The surface covered by the binder was a mostly helical patch, with adjoining loops, on a glycosyl transferase family 3 N-terminal domain-containing protein from Gammaproteobacteria. The binder was a nanobody (VHH) of 123 residues. All structures and outcomes here came from computational models, and none was checked by experiment.

Target sequence: MQDDDIMTGEMLVEAVENQLADGNPIKVKETLMRLVMTGTPREEAIEMIACALSVEVFDVAKNEGEFNLKRYSENLDALPEMPWEADV

Starting nanobody: QLQLQESGPGLVKPSETLSLTCTVSGGSISNGSYGWGWIRQPPGKGLEWIGHILSLGVKFYNPSLENRVTISVDTSKNQFSLKLSSVTAADTAVYYCARGRLTPNLILLIDVRGQGTLVTVSS

Predicted structure:
Amino acid sequence: MQDDDIMTGEMLVEAVENQLADGNPIKVKETLMRLVMTGTPREEAIEMIACALSVEVFDVAKNEGEFNLKRYSENLDALPEMPWEADV
Amino acid sequence: QLQLQESGPGLVKPSETLSLTCTVSGGSISNGSYGWGWIRQPPGKGLEWIGHILSLGVKFYNPSLENRVTISVDTSKNQFSLKLSSVTAADTAVYYCARGRLTPNLILLIDVRGQGTLVTVSS
């Protein structure tokens, strides 16, 4: 039984905060600034970024995939829209 | 062929920062399929996960270490590092660097581990 107990939203949010503290990838900080400047509260913006991050983390964890920075960056650019969730 | 080697001081004073580096040879730390991390084994206890990083700066830390942990990557040197601040005697342990695959529960299933290095926290 592969456990679908997926990483919690809290752990993903912490991972995003770690990316911001590092400045790596820089797209995360740029996206946060854009979302906040266009009216999204910081906490909500972090949660949106964590949703985009979860796509990559699930792919690595469930499918033996590779973390895909290009896809992550494209999904970050789409925020606050989340086109990847259209086909869950 | 992939090898991991820990380096750093074996003795650290209380309240100071423990600093270790892991040098990766025979493979690239930038491989996006793997996580790279640190575990430790305190005397008389089992292995304890410290934290790990995916090649793109995504970091997961053991909550019990309360943000005392920083893991960093230097891709130009094919190295990653651990800093653990405000150490006490409870941080005395054998520290290992490791590579593995990420599980859905965010743990690292280790497939390559270094030899380990003892770090003693003592006055």
């Amino acid at each position: 039984m592969q456990d679908d107990d997926i990483m919690t939203g809290e752990m993903l949010v912490e991972a995003v905060e770690n990316q911001l503290a590092d400045g790596n990838p820089i797209k995360v900080k740029e996206t946060l600034m854009r979302l906040v400047m266009t009216g999204t509260p910081r906490e909500e913006a972090i949660e949106m970024i964590a949703c985009a991050l979860s796509v990559e983390v699930f792919d690595v964890a469930k499918n033996e995939g590779e973390f895909n920075l290009k896809r992550y960056s494209e999904n970050l650019d789409a925020l606050p829209e989340m086109p990847w969730e259209a086909d869950v | 062929q992939l090898q991991l080697q820990e380096s750093g001081p074996g003795l650290v004073k209380p309240s100071e920062t423990l600093s270790l580096t892991c040098t990766v040879s025979g493979g690239s730390i930038s491989n996006g399929s793997y996580g790279w991390g640190w575990i430790r084994q305190p005397p008389g206890k089992g292995l304890e996960w410290i934290g790990h990083i995916l090649s793109l700066g995504v970091k997961f830390y053991n909550p019990s270490l309360e943000n005392r942990v920083t893991i960093s990557v230097d891709t130009s040197k094919n190295q990653f590092s651990l800093k653990l601040s405000s150490v006490t005697a409870a941080d005395t342990a054998v520290y290992y660097c490791a590579r593995g695959r990420l599980t859905p529960n965010l743990i690292l299933l280790i497939d390559v581990r270094g030899q380990g290095t003892l770090v003693t926290v003592s006055s």

Numbering is sequential along each chain and follows no antibody scheme. Every swap was made in the binder, starting from the best design so far, the incumbent, and was carried forward only if its variant displaced that design.

## Variant 1: I107L

With I107L, affinity for the target was predicted to decrease. This CDR3 swap kept the side chain's size and hydrophobicity but moved its branch away from the backbone. Neither the starting design nor the variant could be placed reliably on the target, so contacts could not explain the loss.

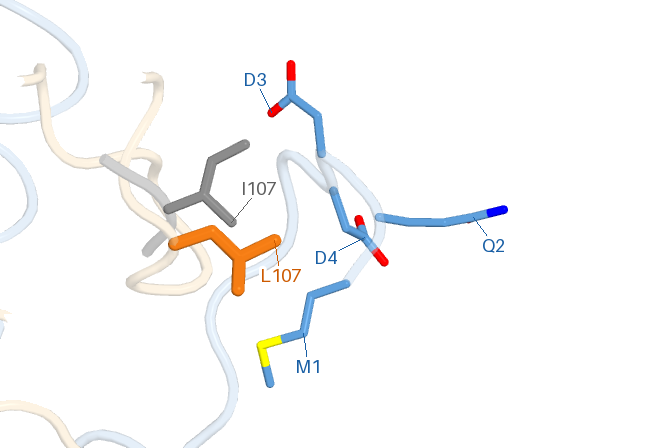
The I107L swap is shown with the old side chain in gray, the new one in orange, and target M1, Q2, D3 and D4 in blue. Dashes in these pictures mark polar contacts in a single prediction; the text follows the consensus of the predictions, so the two can differ.

## Variant 2: V58W

The V58W variant was expected to lose affinity. A compact CDR2 valine became a bulky indole, which offered more nonpolar surface but needed much more room. The binding mode stayed uncertain, so no particular clash could be blamed.

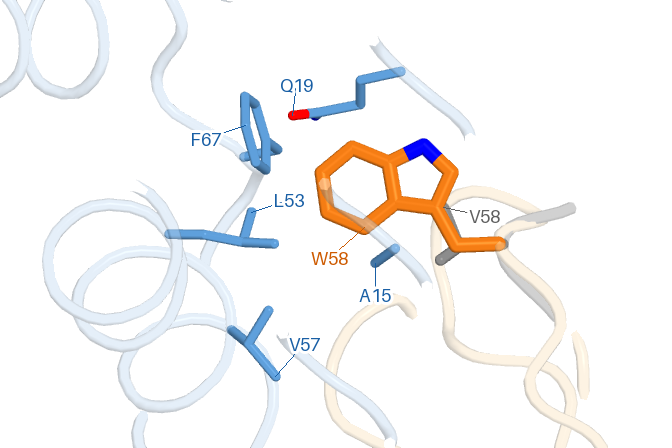
V58W is shown with target A15, Q19, L53, V57 and F67, the old binder laid onto the new pose.

## Variant 3: L56V+L102F+P104G

Versus the incumbent, L56V+L102F+P104G was modelled as the weaker binder. It shortened a CDR2 side chain, added an aromatic ring to CDR3 and replaced that loop's rigid proline with glycine. Extra flexibility may have been costly, but there was no dependable complex in which to examine that idea.

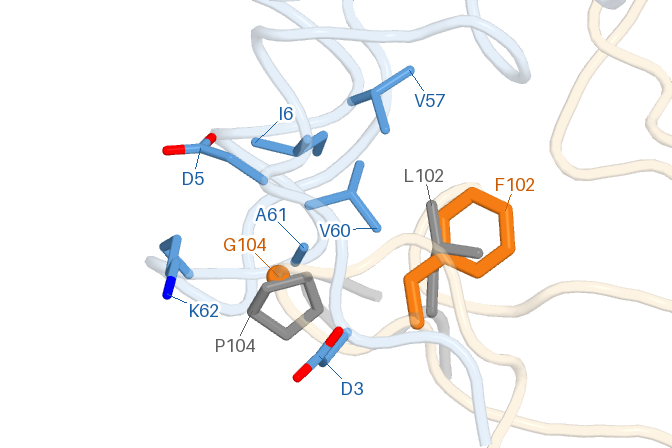
P104G and L102F are shown with target D3, D5, I6, V57, V60, A61 and K62.

## Variant 4: G32S+N105G+L106I

Relative to the incumbent, G32S+N105G+L106I weakened the predicted association. CDR1 gained a small hydroxyl side chain, while CDR3 lost an amide and acquired a beta-branched residue beside it. The nanobody's position remained unresolved, as did the share of each swap in the loss.

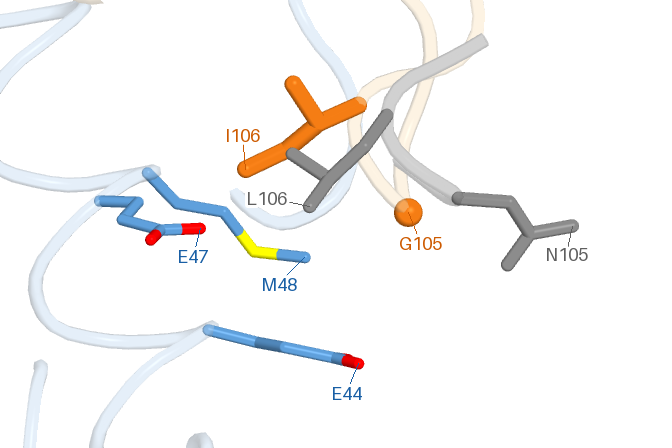
L106I and N105G appear with target E44, E47 and M48, the old binder superimposed on the new pose.

## Variant 5: L106S

In terms of predicted binding, L106S was a step backward from the incumbent. Serine removed nonpolar surface from CDR3, perhaps surface that could have been buried, although neither model established where it would lie.

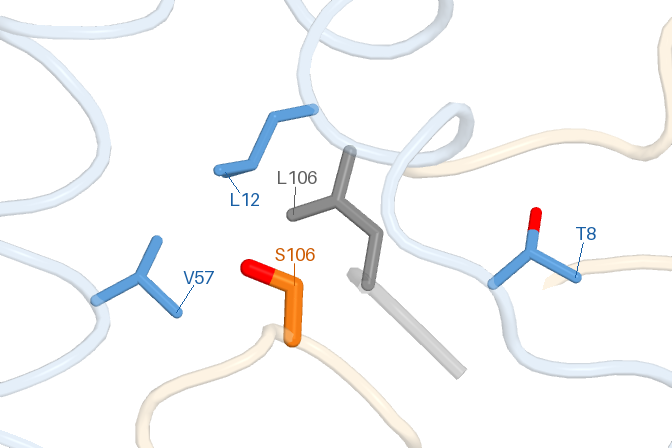
L106S appears with target T8, L12 and V57, the old binder laid onto the new pose.

## Variant 6: L106I

If tested, L106I would be expected to come out behind the incumbent. Isoleucine preserved the hydrophobicity that serine had removed, which suggested that leucine's shape also counted. No trustworthy contacts were available to confirm this.

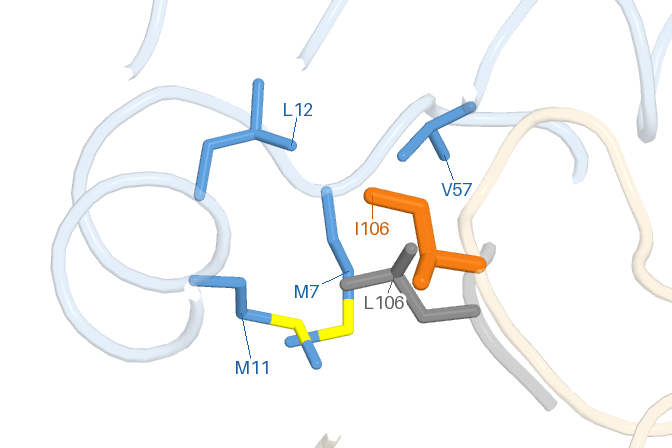
L106I is drawn with target M7, M11, L12 and V57.

## Variant 7: S33R+L102F+P104R

With S33R+L102F+P104R, computed affinity decreased. CDR1 and CDR3 each gained an arginine, and CDR3 also gained a phenylalanine. Positive charge might seem suited to such an acidic target, yet this combination produced no well-defined binding mode.

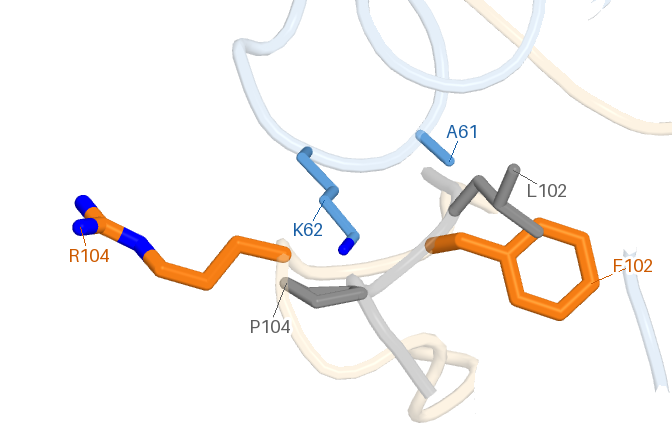
P104R and L102F are shown with target A61 and K62, the old binder overlaid on the new pose.

## Variant 8: N31I+G32A+T103V

The N31I+G32A+T103V variant was predicted to lose affinity. All three swaps added nonpolar character, two in CDR1 and one in CDR3. The greasier loops found no settled site on the target, leaving the cause of the loss unclear.

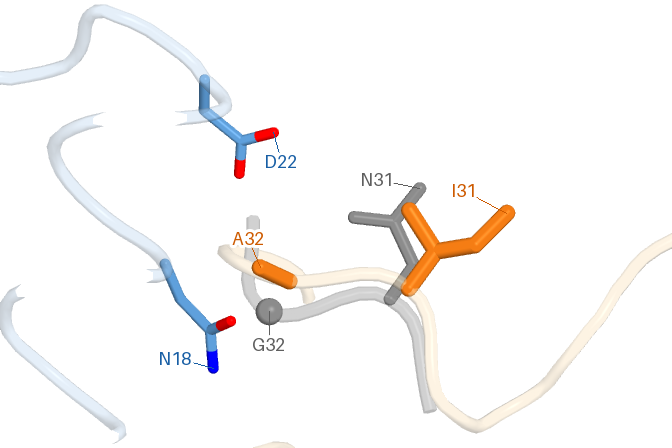
G32A and N31I appear with target N18 and D22, the old binder superimposed on the new pose.

## Variant 9: R101T

Against the incumbent, R101T was the weaker binder in the predictions. A long, positive CDR3 side chain became short and neutral, with no reliable target partner for either. The starting design remained the incumbent.

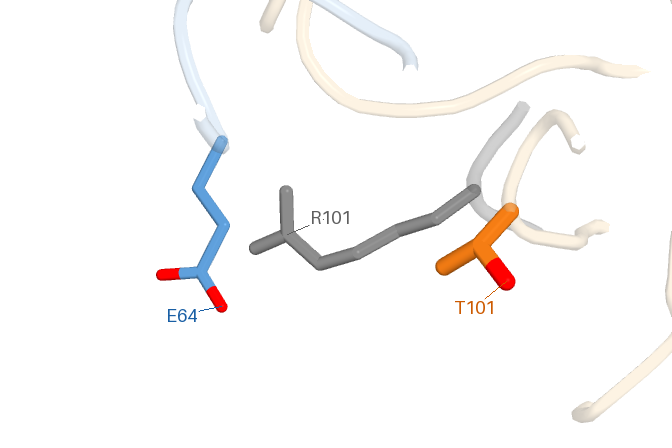
R101T is shown with target E64.

## Variant 10: G57V+L102E+N105G

Relative to the incumbent, G57V+L102E+N105G greatly strengthened the modelled association, and all three swaps were carried forward. The previously uncertain complex now had a defined interface. In CDR2, the new valine rested against target P25 and F67 and made a backbone hydrogen bond to target Q19. In CDR3, E102 lay against target A61, while G105 only grazed target T8 and M11.

Valine plausibly supplied a compact nonpolar partner for the proline and phenylalanine rings, which glycine could not offer. No swap was isolated, however, and N105G had already appeared in a losing combination, so the credit belonged to the set.

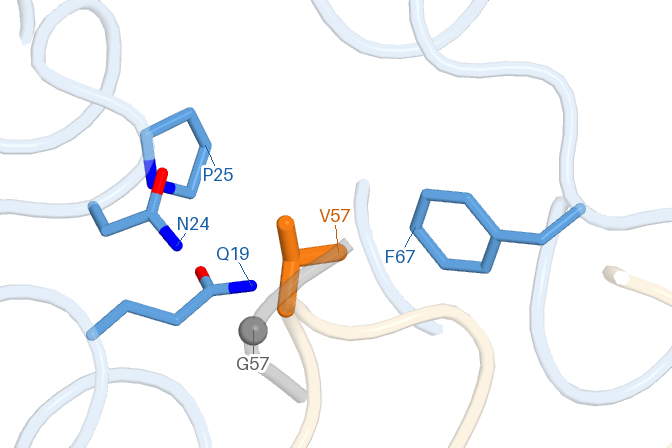
G57V is shown with target Q19, N24, P25 and F67.

## Variant 11: N31S+K59T+E102F

For predicted binding, N31S+K59T+E102F was a large step backward, and the defined pose disappeared. In the incumbent, CDR2 residue K59 had formed a salt bridge with target D22 and met target N18 through both packing and a backbone hydrogen bond. Binder N31 had only brushed target E66, and binder E102 had touched target A61.

Threonine has neither the charge nor the reach of lysine, making the lost salt bridge a likely contributor, though the other swaps could also have mattered.

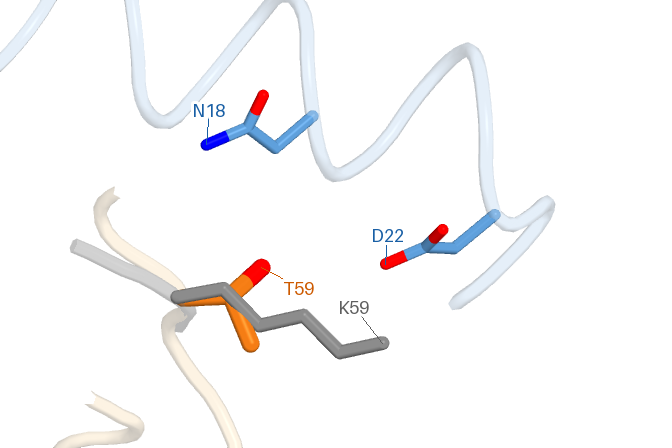
K59T is drawn with target N18 and D22.

## Variant 12: G35I

In a test, G35I would be expected to fall behind the incumbent. This CDR1 position made no persistent target contact as either glycine or isoleucine, so contacts did not explain the result. The added bulk may have disturbed the nanobody's own packing.

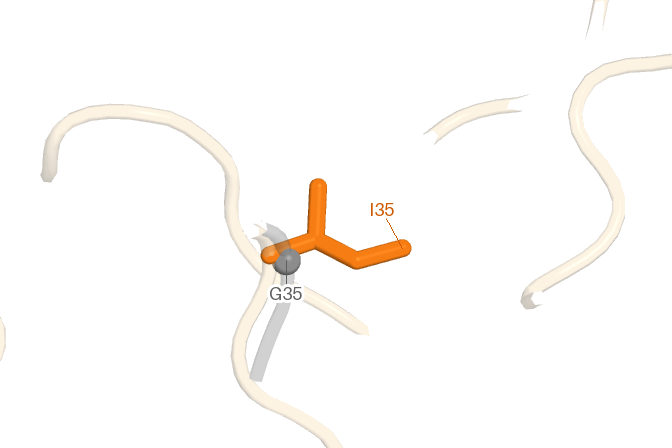
G35I is shown with no target residue near enough to be drawn.

## Variant 13: L106S

With L106S, now made on the incumbent from variant 10, predicted affinity fell sharply. The CDR3 leucine had spanned T8, M11 and L12 on a target helix, whereas serine reached only M11. A small polar side chain probably left this largely nonpolar patch poorly covered. Because the swap came alone, it was direct support for keeping leucine here.

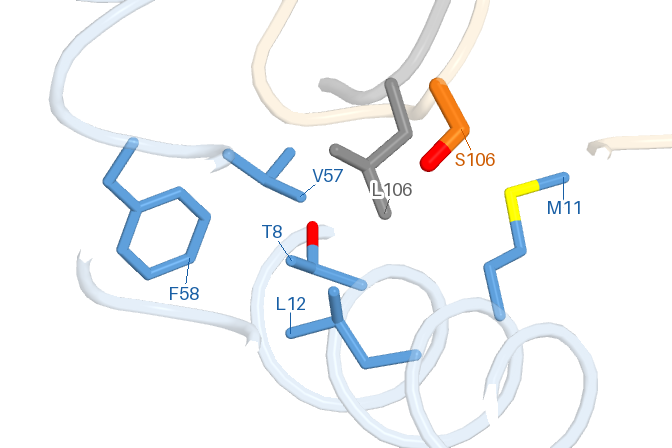
L106S is shown with target T8, M11, L12, V57 and F58.

## Variant 14: L56G+E102F+G105I

The L56G+E102F+G105I variant was computed to lose a great deal of affinity. Binder position 56 still skimmed target N24, and position 102 still met target A61. Binder I105 lay against target D4, replacing glycine's faint contacts with target T8 and M11.

Changes also spread to untouched residues. Binder W49 lost target M11, binder L54 lost target V57, and binder F60 lost target L12, while binder L106 picked up target V57. Added bulk in CDR3 or a looser CDR2 may have shifted the nanobody and spoiled its hydrophobic fit.

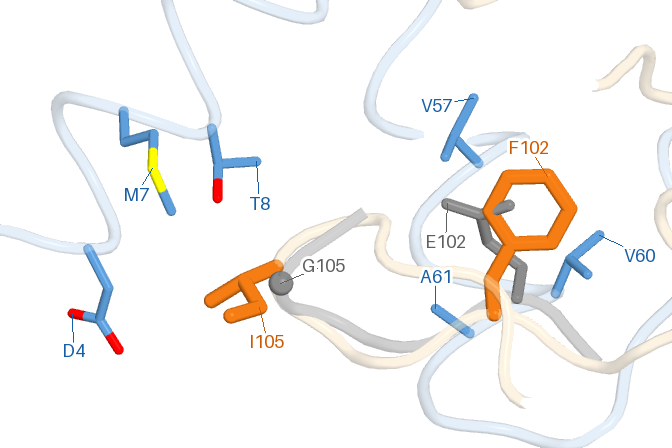
E102F and G105I appear with target D4, M7, T8, V57, V60 and A61.

## Variant 15: G32Y+V58L+G105L

Versus the incumbent, G32Y+V58L+G105L was predicted to be a far weaker binder, and it could no longer be positioned with confidence. Previously, binder G32 had shared a main-chain hydrogen bond with target F67, binder V58 had nestled against target L53 and F67, and binder G105 had lightly touched target T8 and M11. Each swap enlarged a residue close to the target, so crowding was a reasonable inference, although it could not be pinned to one position.

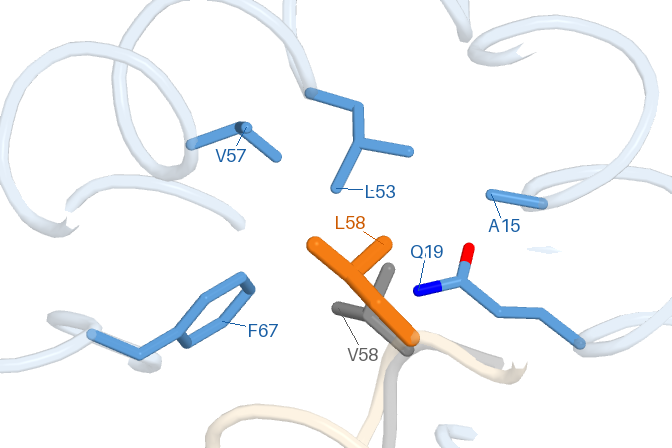
V58L is shown with target A15, Q19, L53, V57 and F67.

## Variant 16: S55G

Relative to the incumbent, S55G strengthened the predicted association, and the variant took its place. The CDR2 serine had sat against target F67, while glycine made only glancing contact, so direct contact did not account for the gain. Removing the side chain may have spared a hydroxyl an awkward place beside the ring, or let the loop settle more comfortably around it.

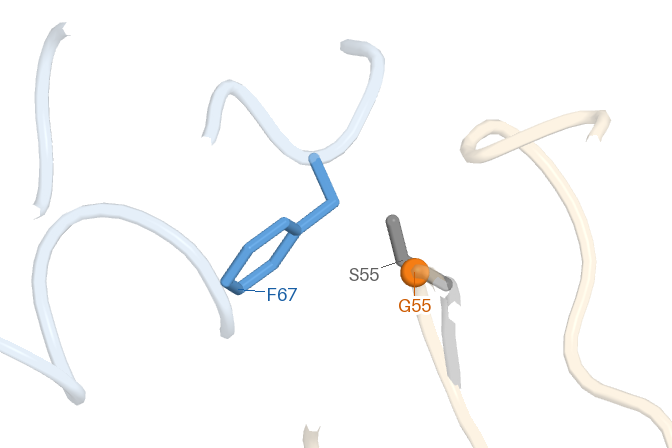
S55G is drawn with target F67.

## Variant 17: G32H+V57H+L106N

In terms of modelled binding, G32H+V57H+L106N was a major step backward from the new incumbent. Binder H32 kept the main-chain hydrogen bond with target F67. Binder H57 retained valine's contacts with target Q19, P25 and F67, added a hydrogen bond to target N24 and reached target L69. Nearby, binder L56 gained a backbone hydrogen bond to target N24.

Against those additions, binder L54 lost target F67, and binder N106 kept target M11 but gave up T8 and L12. The latter change mirrored L106S, suggesting that new polar contacts did not repay lost hydrophobic packing, though either histidine could have carried its own cost.

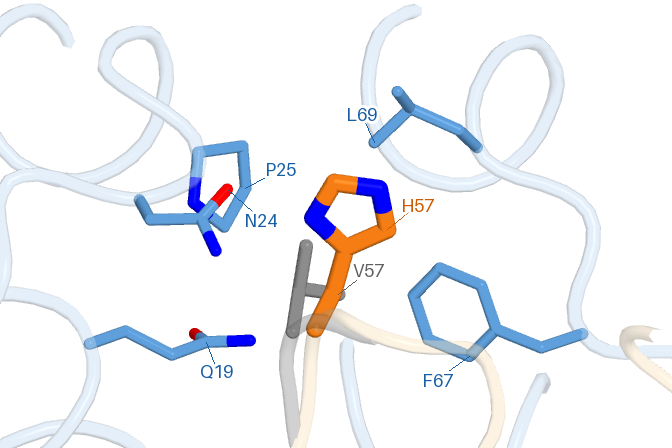
V57H is shown with target Q19, N24, P25, F67 and L69.

## The resulting design

The best design overall was variant 16, carrying S55G+G57V+L102E+N105G. It was predicted to bind far better than the starting nanobody, and its interface was modelled with confidence.

Final nanobody: QLQLQESGPGLVKPSETLSLTCTVSGGSISNGSYGWGWIRQPPGKGLEWIGHILGLVVKFYNPSLENRVTISVDTSKNQFSLKLSSVTAADTAVYYCARGRETPGLILLIDVRGQGTLVTVSS

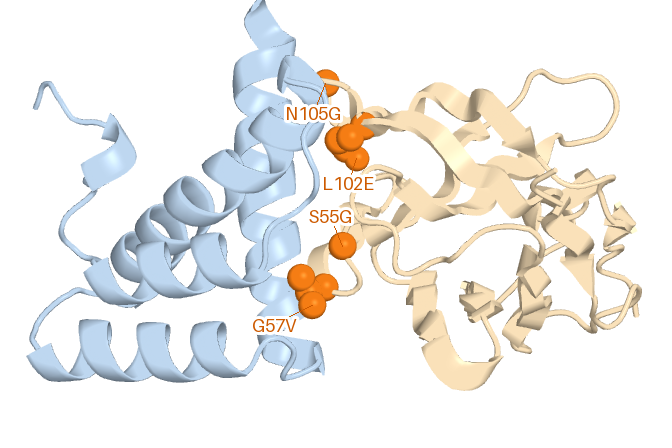
The whole final complex is shown with the target in pale blue, the binder in pale orange and the side chains that differ from the start as orange spheres.

## What the target wanted

The predictions favored a hydrophobic interface built largely from CDR2. Binder L54, V57 and V58 gathered around target F67, with L54 also covering target V57 and V60, and the two valines reaching target P25 and L53, respectively. Binder F60 lay across target M11, L12, A15 and V57, joined at M11 by framework W49. In CDR3, P104 met target A61 and K62, and L106 covered target T8, M11 and L12. Leucine at 106 had the clearest support, since every variant replacing it fared worse.

Polar contacts accompanied this packing: binder K59 paired with target D22, and backbone hydrogen bonds linked binder G32, V57 and K59 to target F67, Q19 and N18, respectively. The models preferred glycine to serine at binder position 55 and to isoleucine at 35. Valine at 57, glutamate at 102 and glycine at 105 were supported as a group, with E102 finally resting against target V57 and A61. Framework E66 remained near the like-charged target E14, a possible repulsion that no variant examined.

The predictions disfavored a polar residue at binder position 106 and, on evidence from combined swaps only, bulk at 32 or 105, phenylalanine at 102 and loss of the lysine at 59. Overall, they favored compact aliphatic side chains around target F67, a leucine on the helix bearing target M11, a long positive side chain facing target D22, and glycines where the loops approached the target closely.